# Side-chain replacements in a minibinder against a phosphotyrosine protein phosphatase

The site on this Eubacteriales phosphotyrosine protein phosphatase posed a mixed chemical problem. A loop and a nearby helix presented tyrosine, leucine and isoleucine side chains among lysines, glutamates and exposed backbone. A binder had to cover the nonpolar surface while leaving the polar groups with partners or access to water.

Target sequence: MKKYDKLIFVDSDDTDRAPMASAIMQKKYLLSPLKVCSRGLVVLFPEPVNQKAEAVLVSNGLTAKEHAATQLSQEDISGKVLLLTMEEAQKEKIRTGYTNALNVYTIAEYTGVSEDVAPLYGAPLSAYGKCYETLEALINRLVIQLNEEELKK

Starting binder, 68 residues: PSPVEQIEAELGRRGSPRVRELMRETREYIANDSEPAKALLELVLRLDPEGIEALLERVYERMRRDQQ

The predicted pose of the binder on its target:
Amino acid sequence: MKKYDKLIFVDSDDTDRAPMASAIMQKKYLLSPLKVCSRGLVVLFPEPVNQKAEAVLVSNGLTAKEHAATQLSQEDISGKVLLLTMEEAQKEKIRTGYTNALNVYTIAEYTGVSEDVAPLYGAPLSAYGKCYETLEALINRLVIQLNEEELKK
Amino acid sequence: PSPVEQIEAELGRRGSPRVRELMRETREYIANDSEPAKALLELVLRLDPEGIEALLERVYERMRRDQQ
């Protein structure tokens, strides 16, 4: 039986780290494909992806130009949805603000890496580039882990 | 060497006839994009012979589904 049918990357506002992670993940090879998207914990307006984030994605052959920031809602959550947050505080906000969020982890925690993904508040383009590299490394670990789990079922 | 070439070398040393056949059938599909080849190499390096066969059966099934 398929463990997850959807993966949601979660950040505070769904304009930089989470949509970058989603764009990276959507290009990866999974033995059992997942629907992939991103959400924000507080989204007041459906903002496009951050301009620097899009520039970094484009330089890597990716894009999130059709992305609009979207509020995480209770309808997004089920036992077959994996929620991966950028930071520990975001994980805790989901656990306290939503019901049935049984599969909530930080991306670092899920992949066995000690550091969470650092925020990009007003950061220069170089920080966005480094964030992309961090996210891709974490997502490469995630892909191996999900594929191994799929084979052992 | 490319990820596909590394997979072929690994399977040439330890692959069963079935595994080699599956690799031949899936080679172009795997090589079409770098992501399948990289993901499969990482798994081939971690799995035992039964796991490698299961892996390639799954890839073959996915390829057939995608081509229908």
């Amino acid at each position: 039986m398929k463990k997850y049918d959807k993966l949601i990357f979660v950040d505070s506002d769904d304009t930089d780290r989470a949509p970058m992670a989603s764009a990276i993940m959507q290009k990866k090879y999974l033995l059992s494909p997942l629907k992939v998207c991103s959400r924000g914990l507080v989204v007041l307006f459906p903002e496009p992806v951050n301009q620097k984030a899009e520039a970094v994605l484009v330089s890597n052959g990716l894009t999130a130009k059709e992305h609009a920031a979207t509020q995480l809602s209770q309808e997004d959550i089920s036992g077959k949805v994996l929620l991966l947050t950028m930071e520990e505080a975001q994980k805790e906000k989901i656990r306290t603000g939503y019901t049935n969020a049984l599969n909530v982890y930080t991306i670092a925690e899920y992949t066995g890496v000690s550091e969470d993904v650092a925020p990009l508040y007003g950061a220069p383009l170089s920080a966005y580039g480094k964030c992309y590299e961090t996210l891709e490394a974490l997502i490469n670990r995630l892909v191996i882990q999900l594929n191994e789990e799929e084979l052992k079922k | 060497p490319s990820p596909v070439e590394q997979i072929e070398a690994e399977l040439g040393r330890r692959g069963s006839p079935r595994v080699r056949e599956l690799m031949r059938e899936t080679r172009e599909y795997i090589a079409n994009d770098s992501e399948p080849a990289k993901a499969l190499l990482e798994l081939v390096l971690r799995l035992d012979p039964e796991g490698i066969e299961a892996l390639l059966e799954r890839v073959y099934e996915r390829m057939r589904r995608d081509q229908q």

Every structure and binding effect described here was computed, not measured. Each step was made on the current lead, the best design so far, and compared with it.

## 1. Positions 43, 46 and 62

The first step put tyrosine in place of both Leu43 and Arg46, and tryptophan in place of Arg62. On the target, Leu43 had touched Asn147, while Arg46 had met Ile144 and formed a salt bridge with Glu148. Arg62 had lain against target Tyr29 and Pro33 and hydrogen-bonded to the Leu30 backbone.

The modelled interface deteriorated sharply, and the starting design remained the lead. No reliable binding pose emerged. The rings may have been too bulky, but the blame could not be divided.

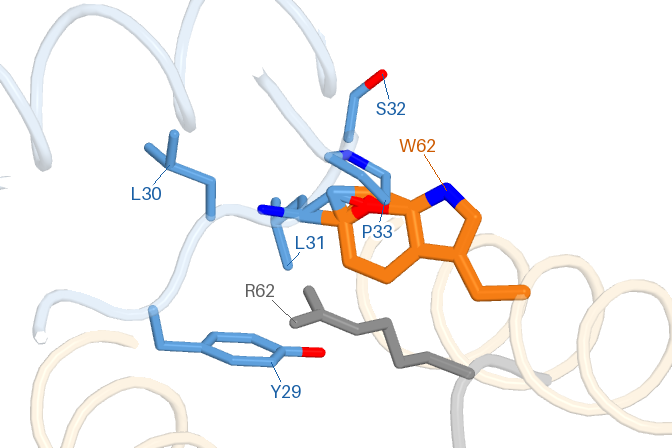
Tryptophan (orange) in place of Arg62 (gray), with target residues Tyr29 through Pro33 in blue. Only one of the repeated predictions is pictured each time, with dashes for its possible hydrogen bonds; a bond that most other predictions lack is treated as absent in the text.

## 2. Position 54

Arginine went in place of Ala54, which had grazed target Leu151. The replacement was predicted to be tolerated, without gain, and was not kept. Arginine reached the Leu151 backbone with a hydrogen bond, whose benefit was perhaps offset by the cost of ordering a flexible chain.

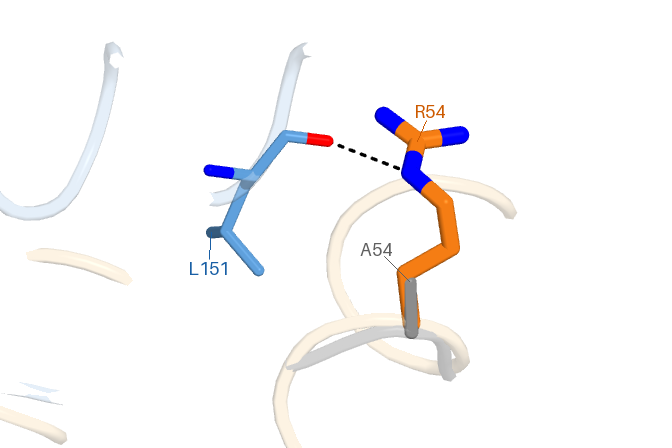
Arginine in place of Ala54, with target Leu151.

## 3. Position 36

Alanine was tried in place of Pro36, which had rested on target Tyr29. The modelled interface improved, making this variant the current lead. Alanine met the same tyrosine, so the contacts did not explain the gain; a subtle adjustment of the binder's third helix was one possibility.

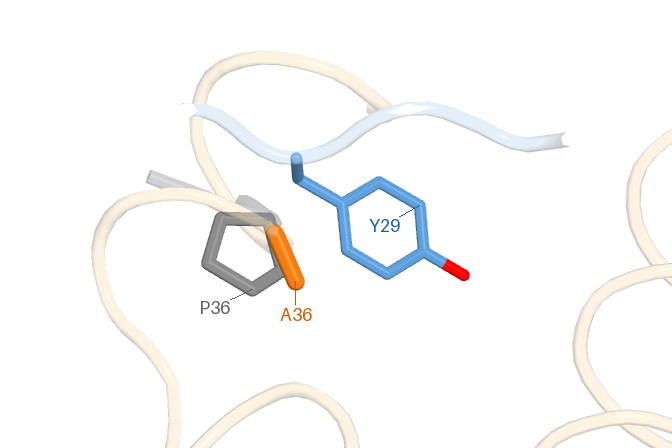
Alanine in place of Pro36, with target Tyr29.

## 4. Positions 40, 50 and 62

This step put phenylalanine in place of both Leu40 and Glu50, and glycine in place of Arg62. Leu40 had skimmed target Tyr29, Glu50 had lacked a steady target partner, and Arg62 had engaged target Tyr29, Leu30 and Pro33.

The combination was predicted to be severely damaging and was dropped. Phe40 packed against target Tyr29 and binder Arg58 gained contacts with target Leu31, but Gly62 lost hold of the loop. That loss, or glycine's tendency to loosen helices, may have outweighed the additions.

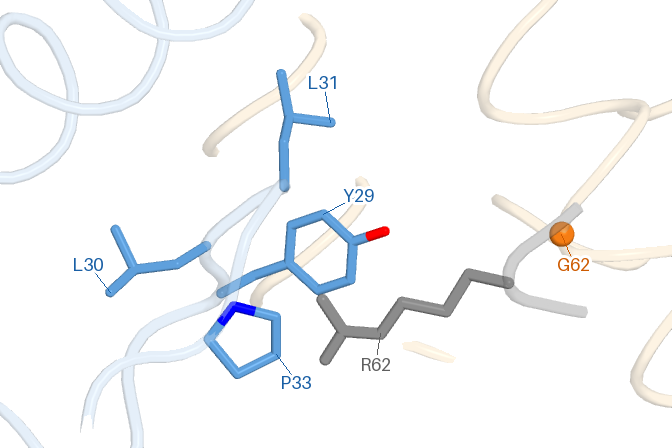
Glycine in place of Arg62, with target Tyr29, Leu30, Leu31 and Pro33.

## 5. Positions 35, 36 and 59

Tyrosine went in place of Glu35, glycine in place of Ala36, and methionine in place of Val59. Glu35 had formed a salt bridge with target Lys28, Ala36 had met target Tyr29, and Val59 had brushed that tyrosine and Leu31.

A large deterioration of the modelled interface left the lead unchanged. The variant could not be placed reliably. Removing a charge pair and making the helix more flexible were plausible, unseparated causes.

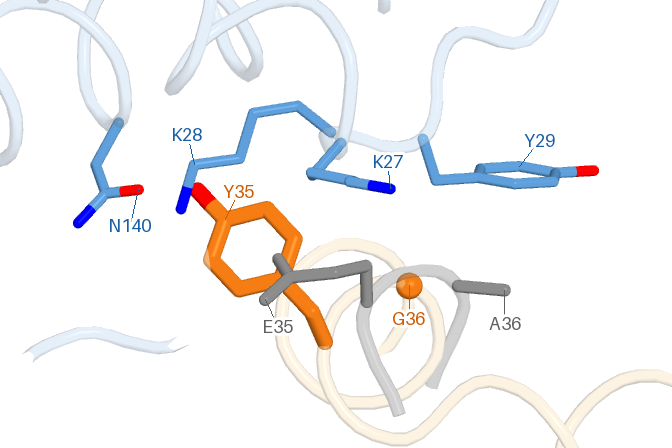
Tyrosine in place of Glu35 and glycine in place of Ala36, overlaid on the earlier pose beside target Lys27, Lys28 and Tyr29.

## 6. Position 43

Methionine was tested in place of Leu43, a neighbor of target Asn147. The modelled interface held level, and leucine stayed. Methionine touched target Glu148 and Leu151 as well as Asn147, suggesting that a flexible chain fitted here but gained little from its reach.

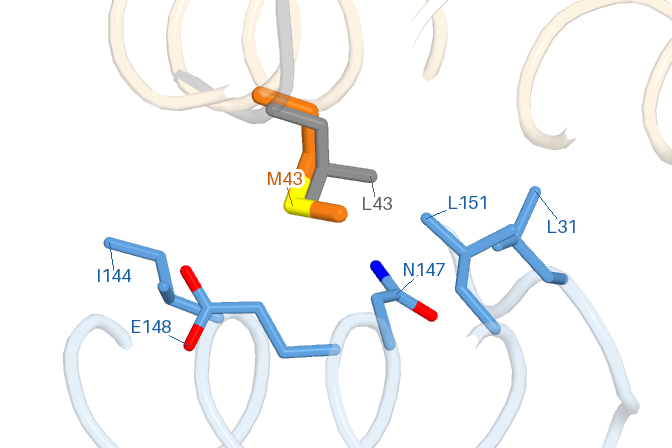
Methionine in place of Leu43, with target Asn147, Glu148 and Leu151.

## 7. Position 39

Threonine went in place of Ala39, which had sat against target Tyr29. This replacement was predicted to be strongly advantageous and entered the current lead. Threonine kept the same partner and showed no new hydrogen bond to the target. Its slightly larger, branched side chain may have filled the space beside the ring more closely.

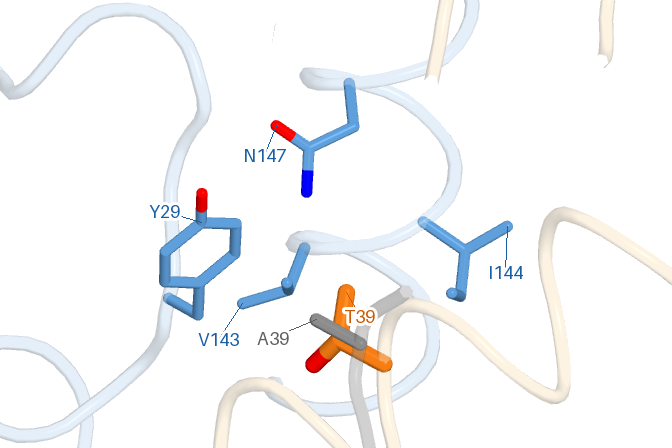
Threonine in place of Ala39, with target Tyr29, Val143, Ile144 and Asn147.

## 8. Position 46

Histidine was put in place of Arg46, which had leaned on target Ile144 and paired with Glu148. The modelled interface deteriorated, so arginine was retained. Histidine made no lasting target contact, probably because it was shorter and mostly uncharged.

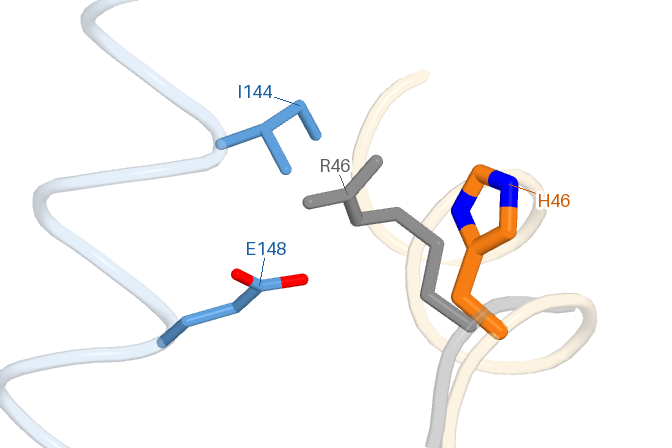
Histidine in place of Arg46, with target Ile144 and Glu148.

## 9. Position 58

Phenylalanine went in place of Arg58. In the current lead, this arginine had packed against target Leu31 and Glu150, hydrogen-bonding to the former's backbone and forming a salt bridge with the latter.

Predicted to be damaging, the replacement was set aside. The ring touched both residues and target Leu151, but nonpolar contact apparently could not repay the lost polar interactions.

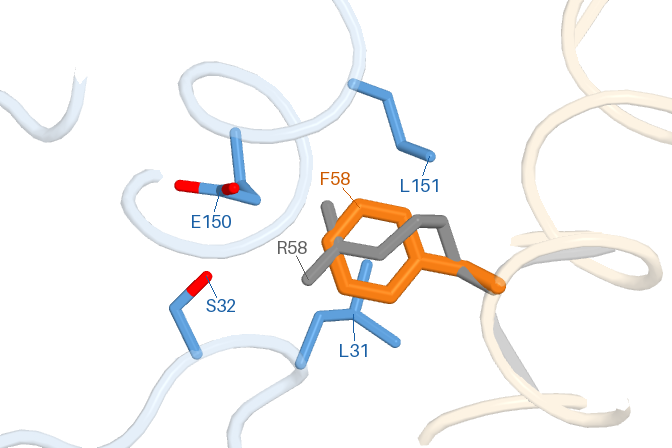
Phenylalanine in place of Arg58, with target Leu31, Ser32, Glu150 and Leu151.

## 10. Position 43

Phenylalanine was tried in place of Leu43, which by then touched target Ile144 and Asn147. The modelled interface deteriorated greatly, and the lead stood.

The ring added target Glu148 to those partners, and binder Arg58 gained a hydrogen bond to the target Glu150 backbone. However, binder Glu42 and Leu47 lost their packing against target Ile144 and Leu151, respectively. A rigid ring may have pushed its neighbors away where pliable methionine had fitted.

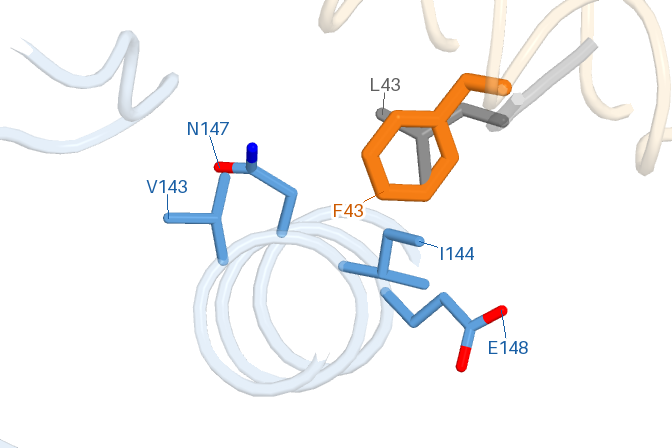
Phenylalanine in place of Leu43, with target Val143, Ile144, Asn147 and Glu148.

## 11. Position 26

Valine went in place of Thr26, a second-helix residue with no stable target contact. It was predicted to be tolerated but was not carried forward. Valine also stayed clear of the target, and its similar shape probably disturbed little.

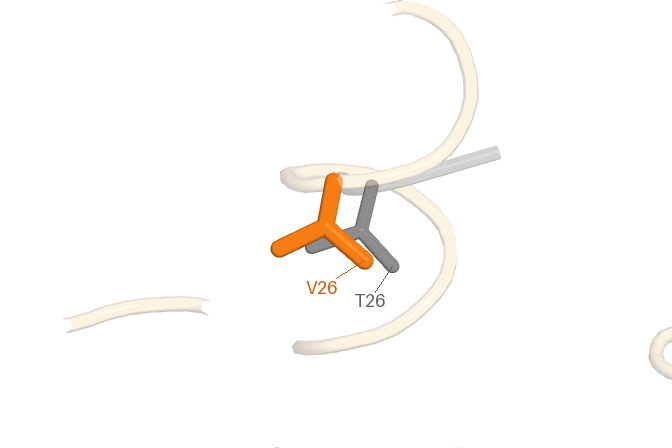
Valine in place of Thr26, with no target residue near enough to draw.

## 12. Positions 35, 58 and 60

This step combined proline in place of Glu35, lysine in place of Arg58, and glutamate in place of Tyr60. Glu35 had paired with target Lys28, Arg58 had linked target Leu31 and Glu150, and Tyr60 had made no regular target contact.

Together they were predicted to be damaging, and none was kept. Pro35 only grazed target Lys27 and Tyr29, and Glu60 found no target partner. Lys58 preserved the Glu150 salt bridge and Leu31 packing, but not the backbone hydrogen bond. The polar losses at positions 35 and 58 could each have contributed.

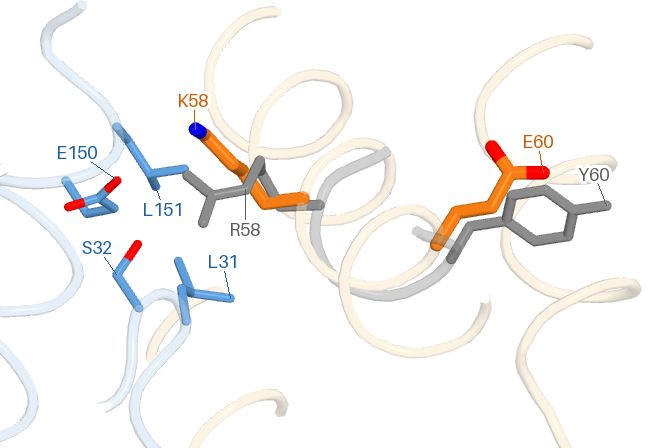
Lysine in place of Arg58 and glutamate in place of Tyr60, with target Leu31, Ser32, Glu150 and Leu151.

## 13. Positions 19, 40 and 54

Alanine went in place of Val19, valine in place of Leu40, and arginine in place of Ala54. Val19 had lacked steady target contact, Leu40 had come to rest on target Tyr29, and Ala54 had brushed target Leu151.

The modelled interface improved, and all three joined the current lead. Ala19 stayed off the target, Val40 only skimmed target Tyr29, and Arg54 hydrogen-bonded to the Leu151 backbone. The binder's own Tyr29 now packed against target Tyr29 and hydrogen-bonded to it. Binder Arg58 gained a hydrogen bond to target Ser32 while losing its packing against Glu150.

Arg54 alone had been neutral in an earlier lead, so the smaller side chains may have helped by letting the tyrosines meet. No replacement could be credited individually.

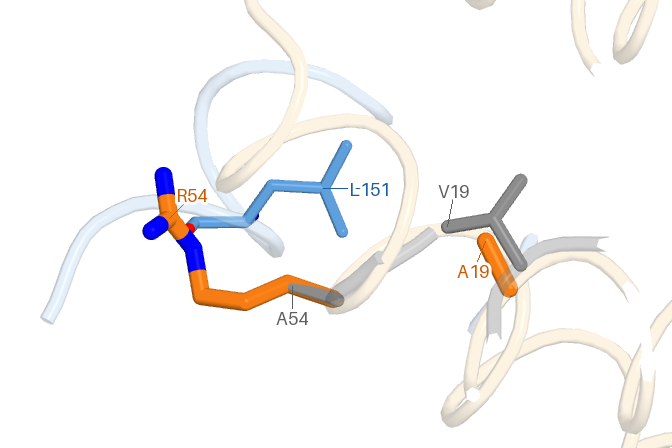
Arginine in place of Ala54 and alanine in place of Val19, with target Leu151.

## 14. Position 54

Histidine was tested in place of Arg54, which had hydrogen-bonded to the target Leu151 backbone. The modelled interface was essentially unchanged, and arginine stayed. Histidine kept the bond and also lay against Leu151. Together with step 2, this suggested a permissive position.

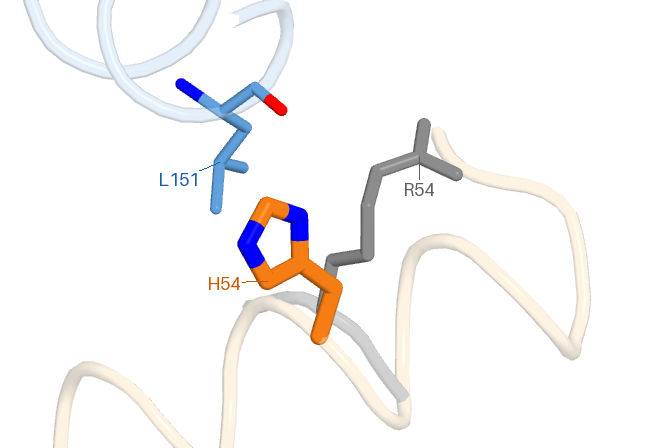
Histidine in place of Arg54, with target Leu151.

## 15. Position 47

Isoleucine went in place of Leu47, a loop residue in light contact with target Leu151. The replacement was predicted to be highly damaging and was discarded. Isoleucine faintly touched target Glu148 and Leu151, which did not explain so large an effect. Branching nearer the backbone may have strained the binder's loop.

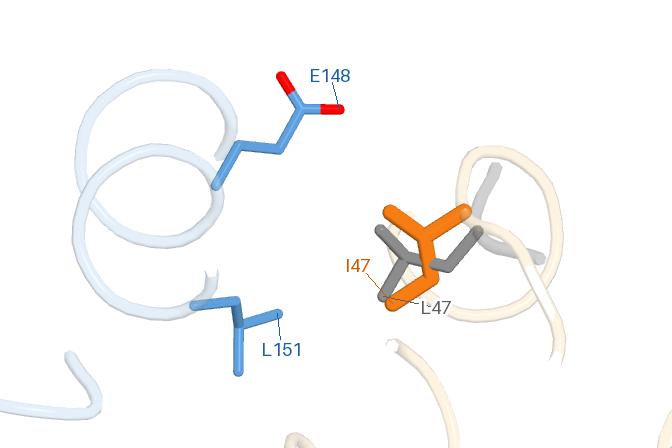
Isoleucine in place of Leu47, with target Glu148 and Leu151.

## 16. Positions 39, 43 and 62

This step put tryptophan in place of Thr39, tyrosine in place of Leu43, and leucine in place of Arg62. Thr39 and Arg62 had both touched target Tyr29, and Leu43 had met target Ile144 and Asn147.

The modelled interface deteriorated steeply, leaving the lead as it was. No dependable pose was found. Crowding at position 43 would have been consistent with step 10, though the other replacements could also have mattered.

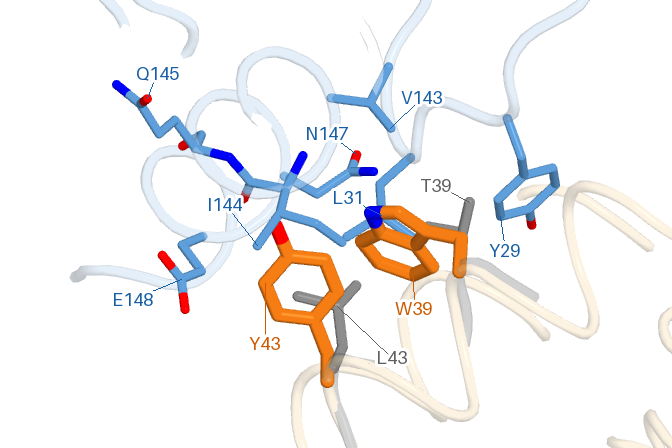
Tryptophan in place of Thr39 and tyrosine in place of Leu43, overlaid on the earlier pose beside target Tyr29, Ile144 and Asn147.

## 17. Positions 35, 36 and 55

Glutamine went in place of Glu35, tryptophan in place of Ala36, and isoleucine in place of Leu55. On the target, Glu35 had paired with Lys28, Ala36 had touched Tyr29, and Leu55 had spanned Leu31 and Leu151.

The set was predicted to be very damaging and was not adopted. With the pose uncertain, lost charge, added bulk and altered branching all remained possible causes.

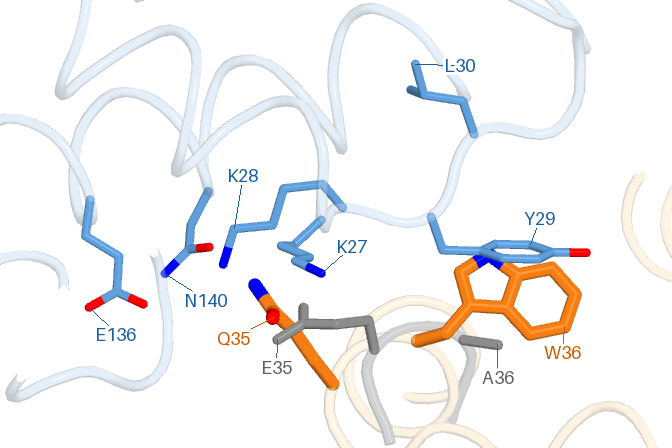
Tryptophan in place of Ala36 and glutamine in place of Glu35, overlaid on the earlier pose beside target Lys27, Lys28 and Tyr29.

## The final design and what the predictions favored

The best design came from step 13, and its confidently modelled interface was much improved over the start. It carried alanine in place of both Val19 and Pro36, threonine in place of Ala39, valine in place of Leu40, and arginine in place of Ala54.

Final sequence: PSPVEQIEAELGRRGSPRARELMRETREYIANDSEAAKTVLELVLRLDPEGIERLLERVYERMRRDQQ

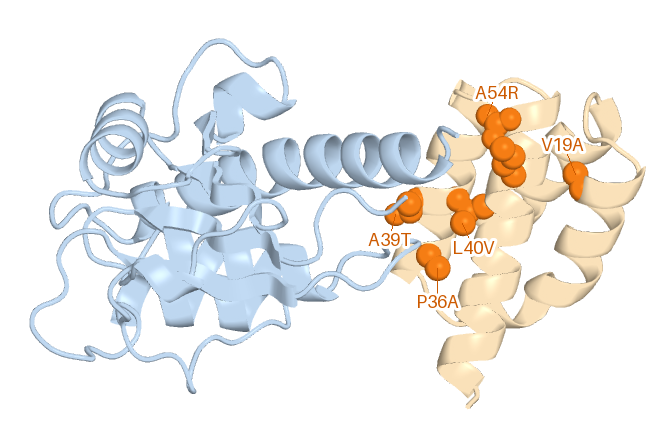
The final complex, with the target pale blue, the binder pale orange, and side chains that differ from the start as orange spheres.

The predictions favored surrounding target Tyr29 with compact side chains, alanine at binder position 36 and especially threonine at 39, joined by binder Tyr29 and Arg62. Position 43 suited leucine or methionine against the target helix, while binder Leu55 covered target Leu31 and Leu151.

Around this packing, the favored design matched charges: binder Glu35 with target Lys28, Arg46 with target Glu148, and Arg58 with target Glu150. Single replacements supported keeping both arginines, whereas Glu35 was changed only in combinations. Binder Arg54 and Arg65 hydrogen-bonded to the target backbone, although position 54 accepted other residues.

The predictions argued against phenylalanine at 43 or 58, histidine at 46 and isoleucine at 47, and less directly against large aromatics at 36 and 39. They favored a close fit with the salt bridges intact over simply touching more of the target.